A nanobody against a Coil containing protein from unclassified Caudoviricetes

The binder covers a patch of the target, a Coil containing protein from unclassified Caudoviricetes, where an exposed strand lies beside helices. The strand offers backbone hydrogen bonds, and next to it is a hydrophobic cluster bordered by a lysine.

Target sequence: MKTSHKELLKQLSKDSHDYFEVTEGKHPELVEELNNLIQGEYVQLTINKRCYLVQQDTYDFVGYQTVTFTNLSTTKNLNLSDL

Starting nanobody (VHH): QVQLVESGGGVVQTGDSLMLSCTVSGHSLSEYDAGWFRQTPRKQREFVAAIDDDAFLIIYGNSVKGRFTVSRDNAKNMVYLRMNSLKPEDTAVYFCAVVRPGADDLRPPEAYNYWGQGTQVTVSS

All structures and outcomes here are computed predictions, untested by experiment. Numbering is sequential along each chain and follows no antibody scheme.

At the start, binder Phe56, Ile58 and Tyr60 pair backbone to backbone with target Thr46, Gln44 and Tyr42. Binder Asp52 and Asp54 form salt bridges with target Lys6, while framework Lys65 and CDR3 Arg107 extend the interface. Each mutant is compared with the parent sequence, the best binder up to that point.

1. If you make Y32L+P101V in this binder, predicted binding to the target goes down. Neither Tyr32 in CDR1 nor Pro101 in CDR3 holds a steady target contact, yet the mutant cannot be placed with confidence. Contacts do not explain this, though either residue might help shape its loop. The parent sequence stays.

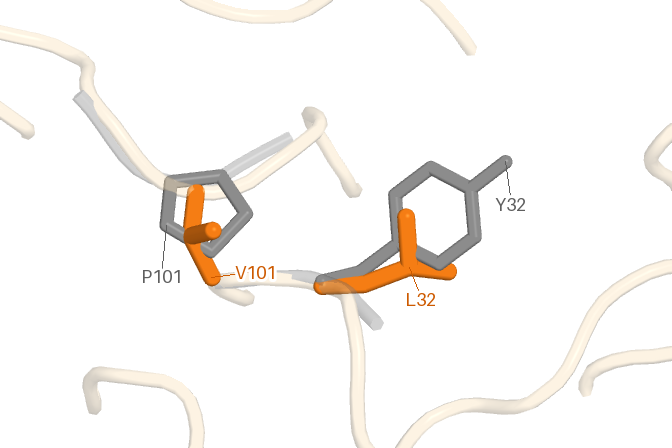
The Y32L+P101V sites, with old side chains gray and new ones orange; target residues, blue elsewhere, are too distant to be drawn. These views use one predicted model apiece and draw its polar contacts as dashes; the description keeps to bonds found in a majority of the models.

2. Per the model, L57Y+I58S impairs recognition of the target. In CDR2, Leu57 rests against target Leu45 and Ile58 pairs with the backbone of target Gln44. The mutant has no reliable bound structure and is dropped. Tyrosine may fit the leucine's space poorly, or serine may support a strand less well than isoleucine.

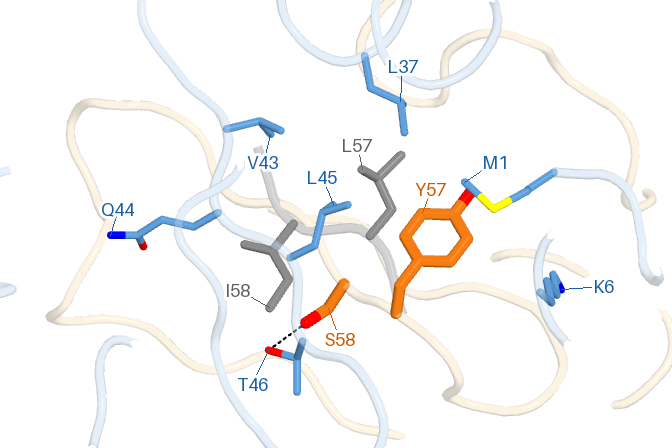
L57Y+I58S beside target Val43, Gln44, Leu45 and Thr46.

3. Introduced into the parent sequence, F56L+R107K produces a large loss in predicted binding. Binder Phe56 nestles among target Met1, Lys6, Leu9, Leu45 and Ile47, while binder Arg107 hydrogen-bonds to the backbone of target Leu37 and Ile38. The new contacts are uncertain, but leucine fills less space and lysine offers fewer hydrogen-bond donors, so either could contribute. Neither is kept.

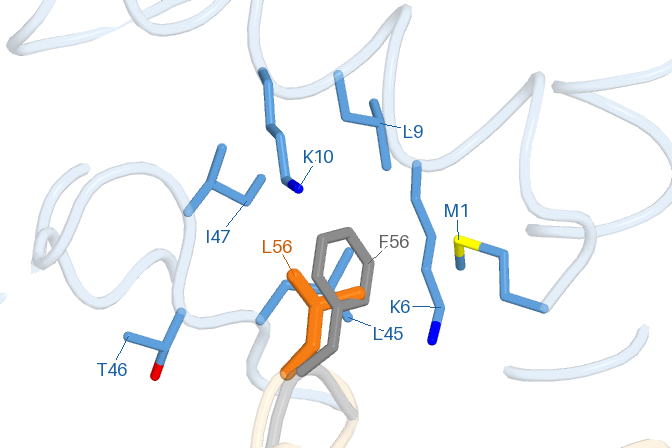
F56L among target Met1, Lys6, Leu9, Leu45 and Ile47.

4. As a result of F56W+L57V, modelled affinity decreases sharply. Both original CDR2 side chains lean on target Leu45, and the mutant finds no convincing position. Both replacements are hydrophobic, which suggests that this patch also selects for size and shape. The parent sequence stands.

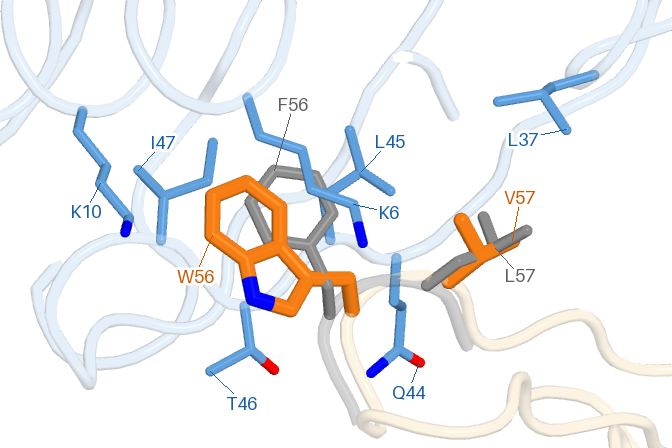
F56W+L57V near target Lys6, Leu45 and Ile47.

5. If you make D105S+R107Y, binding is expected to go down. In CDR3, Asp105 only grazes target Gln39, whereas Arg107 bonds to the target backbone and lies against target Glu41. Losing arginine's donors is a plausible cause, but the mutant's placement is unresolved and the two effects cannot be separated. Both replacements are discarded.

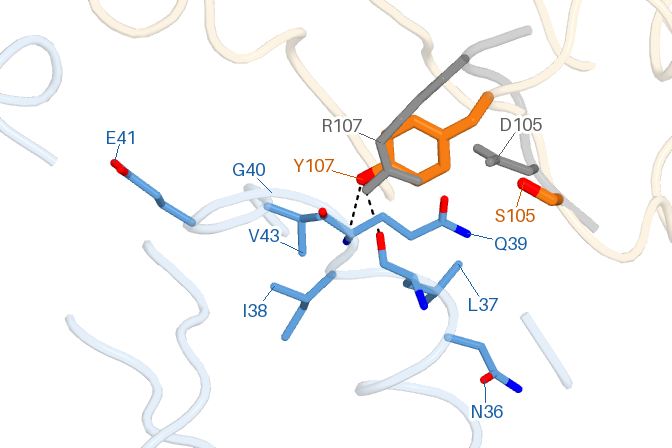
D105S+R107Y near target Leu37, Ile38, Gln39 and Glu41.

6. Per the model, F56W+L57E severely impairs recognition. No trustworthy complex emerges, and the pair is dropped. Tryptophan may crowd the site of binder Phe56, and glutamate would bring a charge to where binder Leu57 meets target Leu45. Mutant 4 shares F56W, which casts suspicion on the larger ring without isolating it.

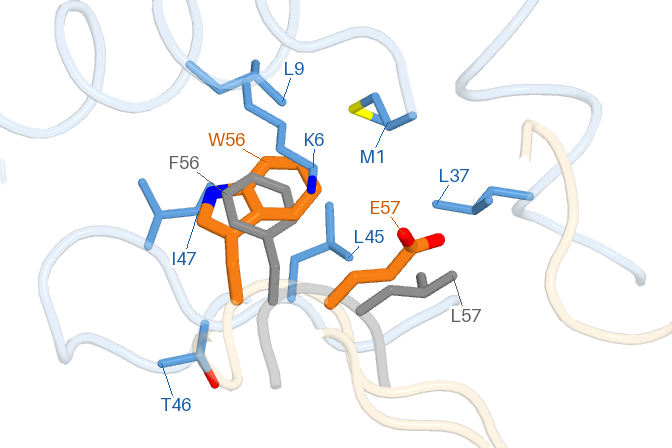
F56W+L57E beside target Leu9, Leu37, Leu45 and Ile47.

7. Introduced into the parent sequence, F56L+I59P produces a steep loss in computed binding. Binder Ile59 only brushes target Tyr42, but it lies within the stretch that pairs with the target strand. Proline could distort that stretch, while F56L again removes the aromatic ring. There is no dependable structure to check either idea against, and neither replacement is kept.

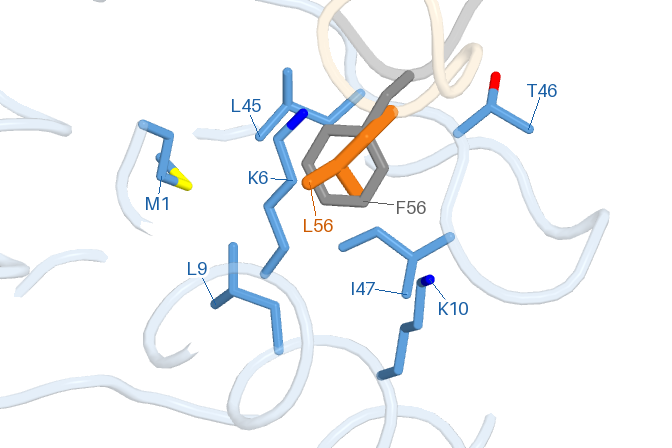
F56L with target Met1, Lys6, Leu9 and Leu45.

8. As a result of L57G+D105P, predicted affinity decreases greatly. Glycine removes the binder side chain that covers target Leu45 and may loosen CDR2. Proline restricts CDR3 at a point that lightly touches target Gln39. How the mutant would sit is unclear, and the parent sequence remains.

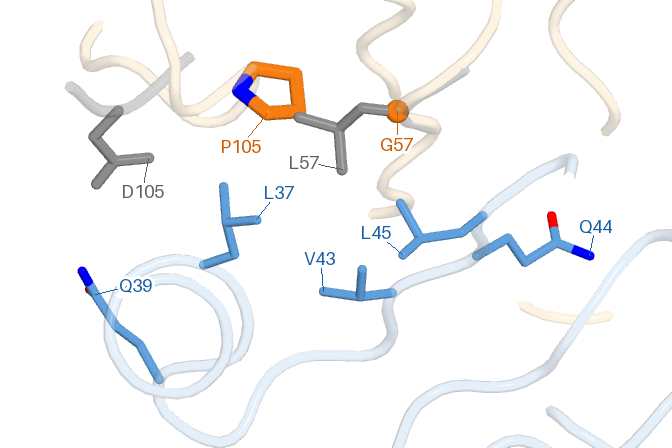
L57G+D105P laid onto the parent pose, near target Gln39, Val43 and Leu45.

9. If you make L29F+I58Q, predicted binding goes up substantially. Binder Gln58 keeps the backbone bond to target Gln44 and adds a hydrogen bond to target Thr46, which an isoleucine side chain cannot make. Binder Leu57 now also reaches target Val43, and binder Arg107 bonds to target Gln39. In exchange, binder Ala55 loses its bond to target Thr46 and binder Tyr60 its packing against target Tyr42. Position 29 in CDR1 has no steady contact before or after, so a polar residue at 58 is the more direct explanation, although L29F may act indirectly. This mutant becomes the parent sequence.

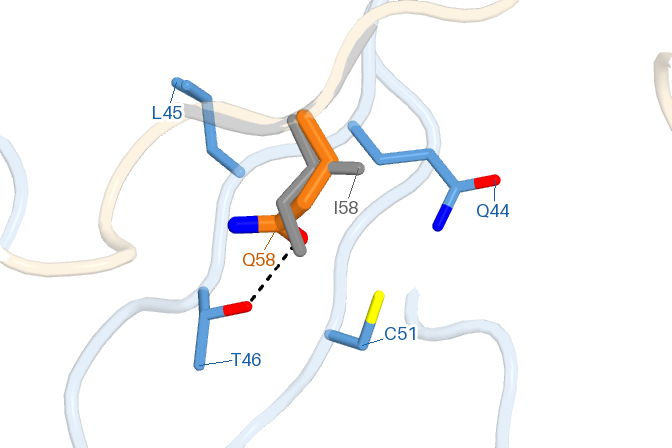
I58Q beside target Gln44, Leu45 and Thr46.

10. Per the model, Q58E+P109E enhances recognition of the target. Binder Glu58 retains the backbone bond to target Gln44 but gives up the bond to target Thr46, so that bond appears dispensable. Position 109 in CDR3 makes no steady contact as either residue. The contacts leave the gain unexplained; added negative charge or altered loop flexibility might contribute. Both replacements enter the parent sequence.

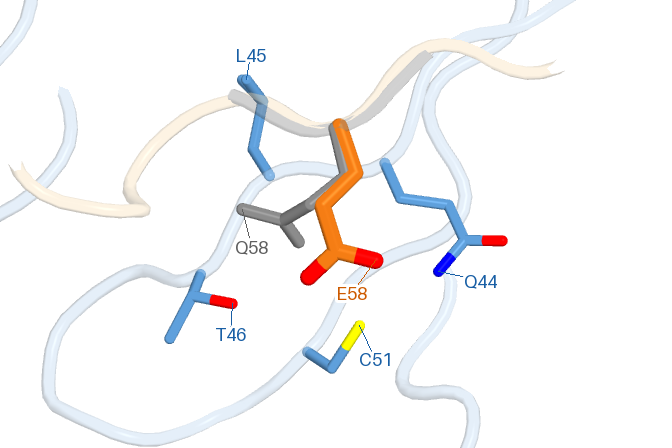
Q58E beside target Gln44, Thr46 and Cys51.

11. Introduced into this new parent sequence, F56R+D105S produces a large loss in modelled binding. Binder Asp105 by now hydrogen-bonds to target Gln39, and the shorter serine may not reach. Arginine would put a charge into the largely hydrophobic site of binder Phe56, close to the positive target Lys6. The mutant cannot be positioned reliably and is set aside.

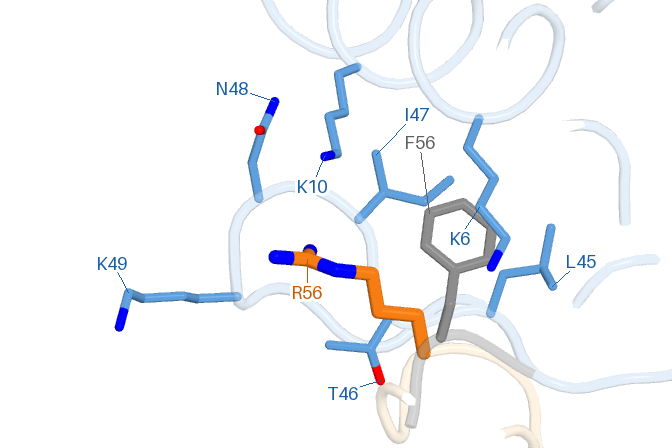
F56R laid onto the parent pose, near target Lys6, Lys10, Leu45 and Ile47.

12. As a result of Y32L+E58I, computed affinity decreases sharply. Binder Ile58 still pairs with target Gln44, and binder position 32 still has no steady contact. However, binder Lys65 lets go of target Leu83, and binder Arg107 loses its bond to target Gln39. This fits a preference for a polar side chain at 58, but Y32L also appears in mutant 1 and may share the blame. The parent sequence is retained.

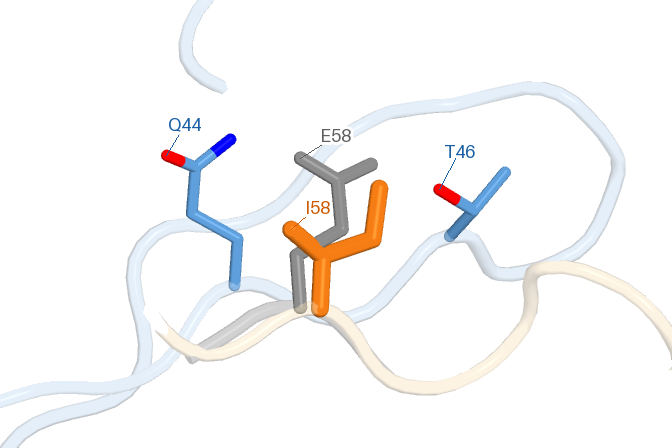
E58I beside target Gln44 and Thr46.

13. If you make L57K+E58I, predicted binding goes far down. Binder Leu57 lies against target Val43 and Leu45, nonpolar partners that seem ill suited to lysine's charge. Position 58 also reverts to isoleucine, as in mutant 12. With no credible bound arrangement, the cause stays open, and neither replacement is carried forward.

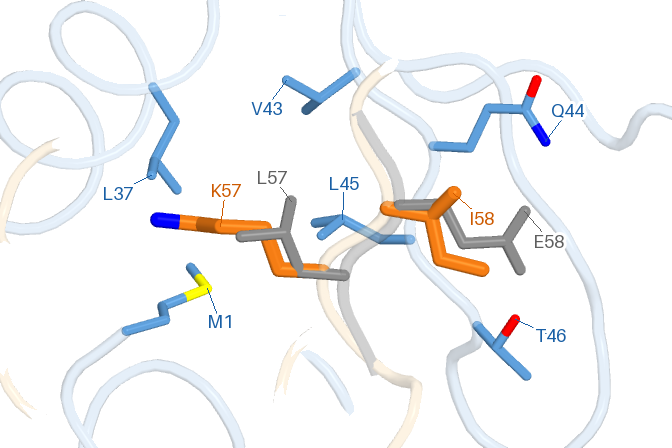
L57K+E58I laid onto the parent pose, along target Val43, Gln44, Leu45 and Thr46.

14. Per the model, D54S+F56Y strongly impairs recognition. Serine cannot reproduce the salt bridge from binder Asp54 to target Lys6, and tyrosine adds a hydroxyl to a ring in largely nonpolar surroundings. Either could be costly, though the mutant's own contacts are too uncertain to read. The pair is dropped.

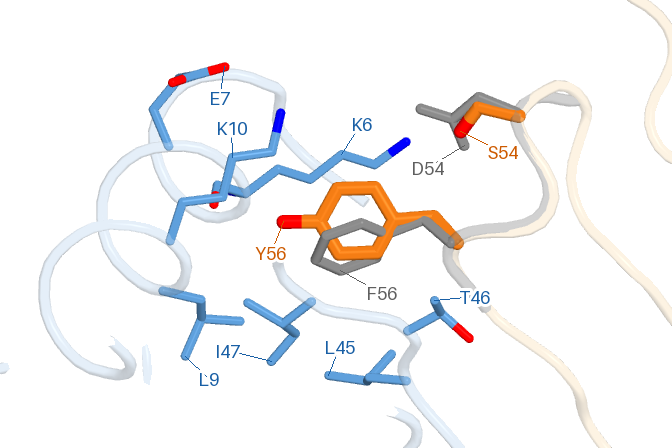
D54S+F56Y laid onto the parent pose, near target Lys6, Leu9 and Leu45.

15. Introduced into the parent sequence, D53A+F56Y produces a major loss in predicted binding. Binder Tyr56 keeps the backbone bond and most of phenylalanine's packing, but no longer touches target Leu9. Binder Ala53 lacks aspartate's faint contact with target Lys6, and binder Asp52 loses its salt bridge to that lysine. A regained bond from binder Arg107 to the backbone of target Ile38 apparently does not compensate. The hydroxyl may shift the ring, or the lost charge may weaken attraction to the lysine. The parent sequence stays.

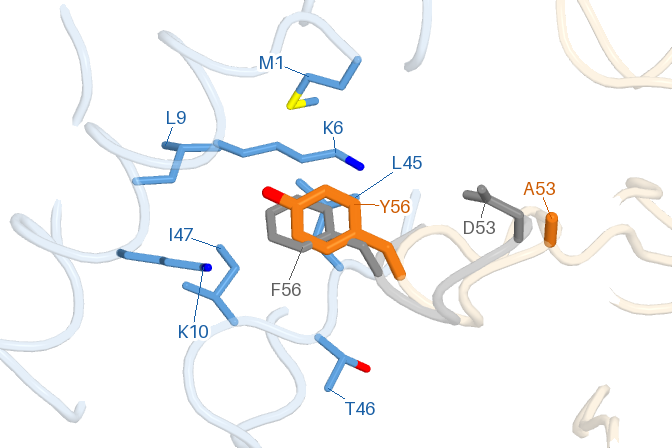
D53A+F56Y among target Met1, Lys6, Leu9, Leu45 and Ile47.

16. As a result of F56D+L57Y, expected affinity decreases steeply. Aspartate swaps the binder's broadly packed ring for a small charged group that is costly to bury, and tyrosine may fit target Val43 and Leu45 less well than leucine. The model settles on no clear complex, and the mutant is discarded.

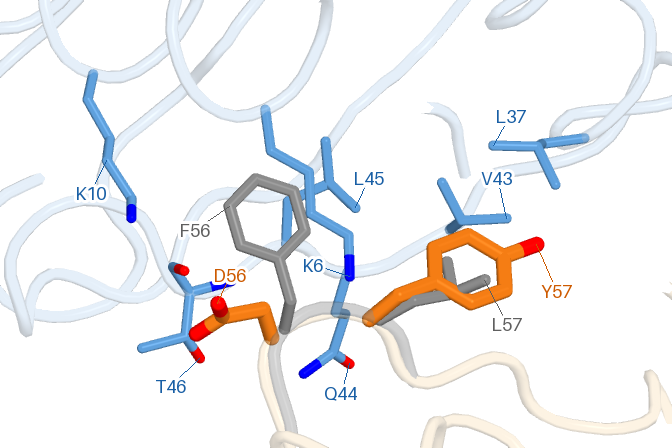
F56D+L57Y laid onto the parent pose, near target Lys6, Val43 and Leu45.

The best design overall is mutant 10, which differs from the start by L29F+I58E+P109E. It is predicted to bind far better than the starting nanobody, and its interface is modelled with confidence.

Final sequence: QVQLVESGGGVVQTGDSLMLSCTVSGHSFSEYDAGWFRQTPRKQREFVAAIDDDAFLEIYGNSVKGRFTVSRDNAKNMVYLRMNSLKPEDTAVYFCAVVRPGADDLRPEEAYNYWGQGTQVTVSS

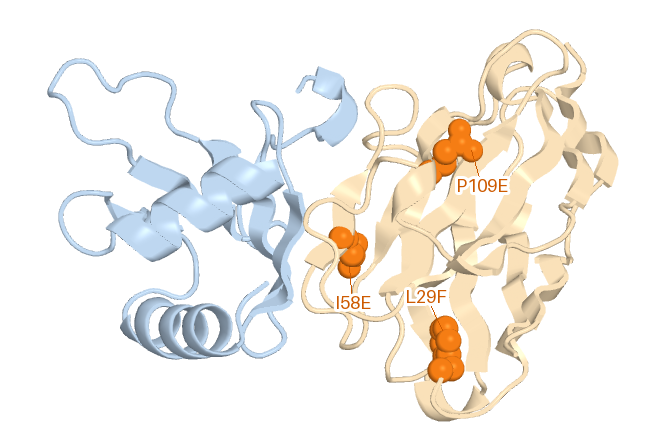
The whole final complex, with the target pale blue, the binder pale orange and the side chains that differ from the start as orange spheres.

The predictions favor a binder whose CDR2 pairs with the target strand at Gln44 and Thr46 and covers the adjacent hydrophobic cluster. That means phenylalanine at binder position 56, against target Leu9, Leu45 and Ile47, and leucine at 57, against target Val43 and Leu45. At binder position 58 they favor glutamine or glutamate, with glutamate in the best combination alongside binder Phe29 and Glu109. Because replacements always come in pairs, each single-position preference is an inference.

Around this core, the favored binder keeps aspartates at 52 and 54 for target Lys6, Tyr60 against target Gln44, Lys65 against target Tyr42 and Leu83, and Asp105 and Arg107 as hydrogen-bond partners for target Gln39. The predictions argue against smaller, larger or more polar residues at 56, against exchanging Leu57 or Arg107, and against glycine or proline in the pairing strand. They also suggest caution in removing the acidic residues of CDR2, or in treating binder Tyr32 and Pro101 as free to change merely because they lack steady contact with the target.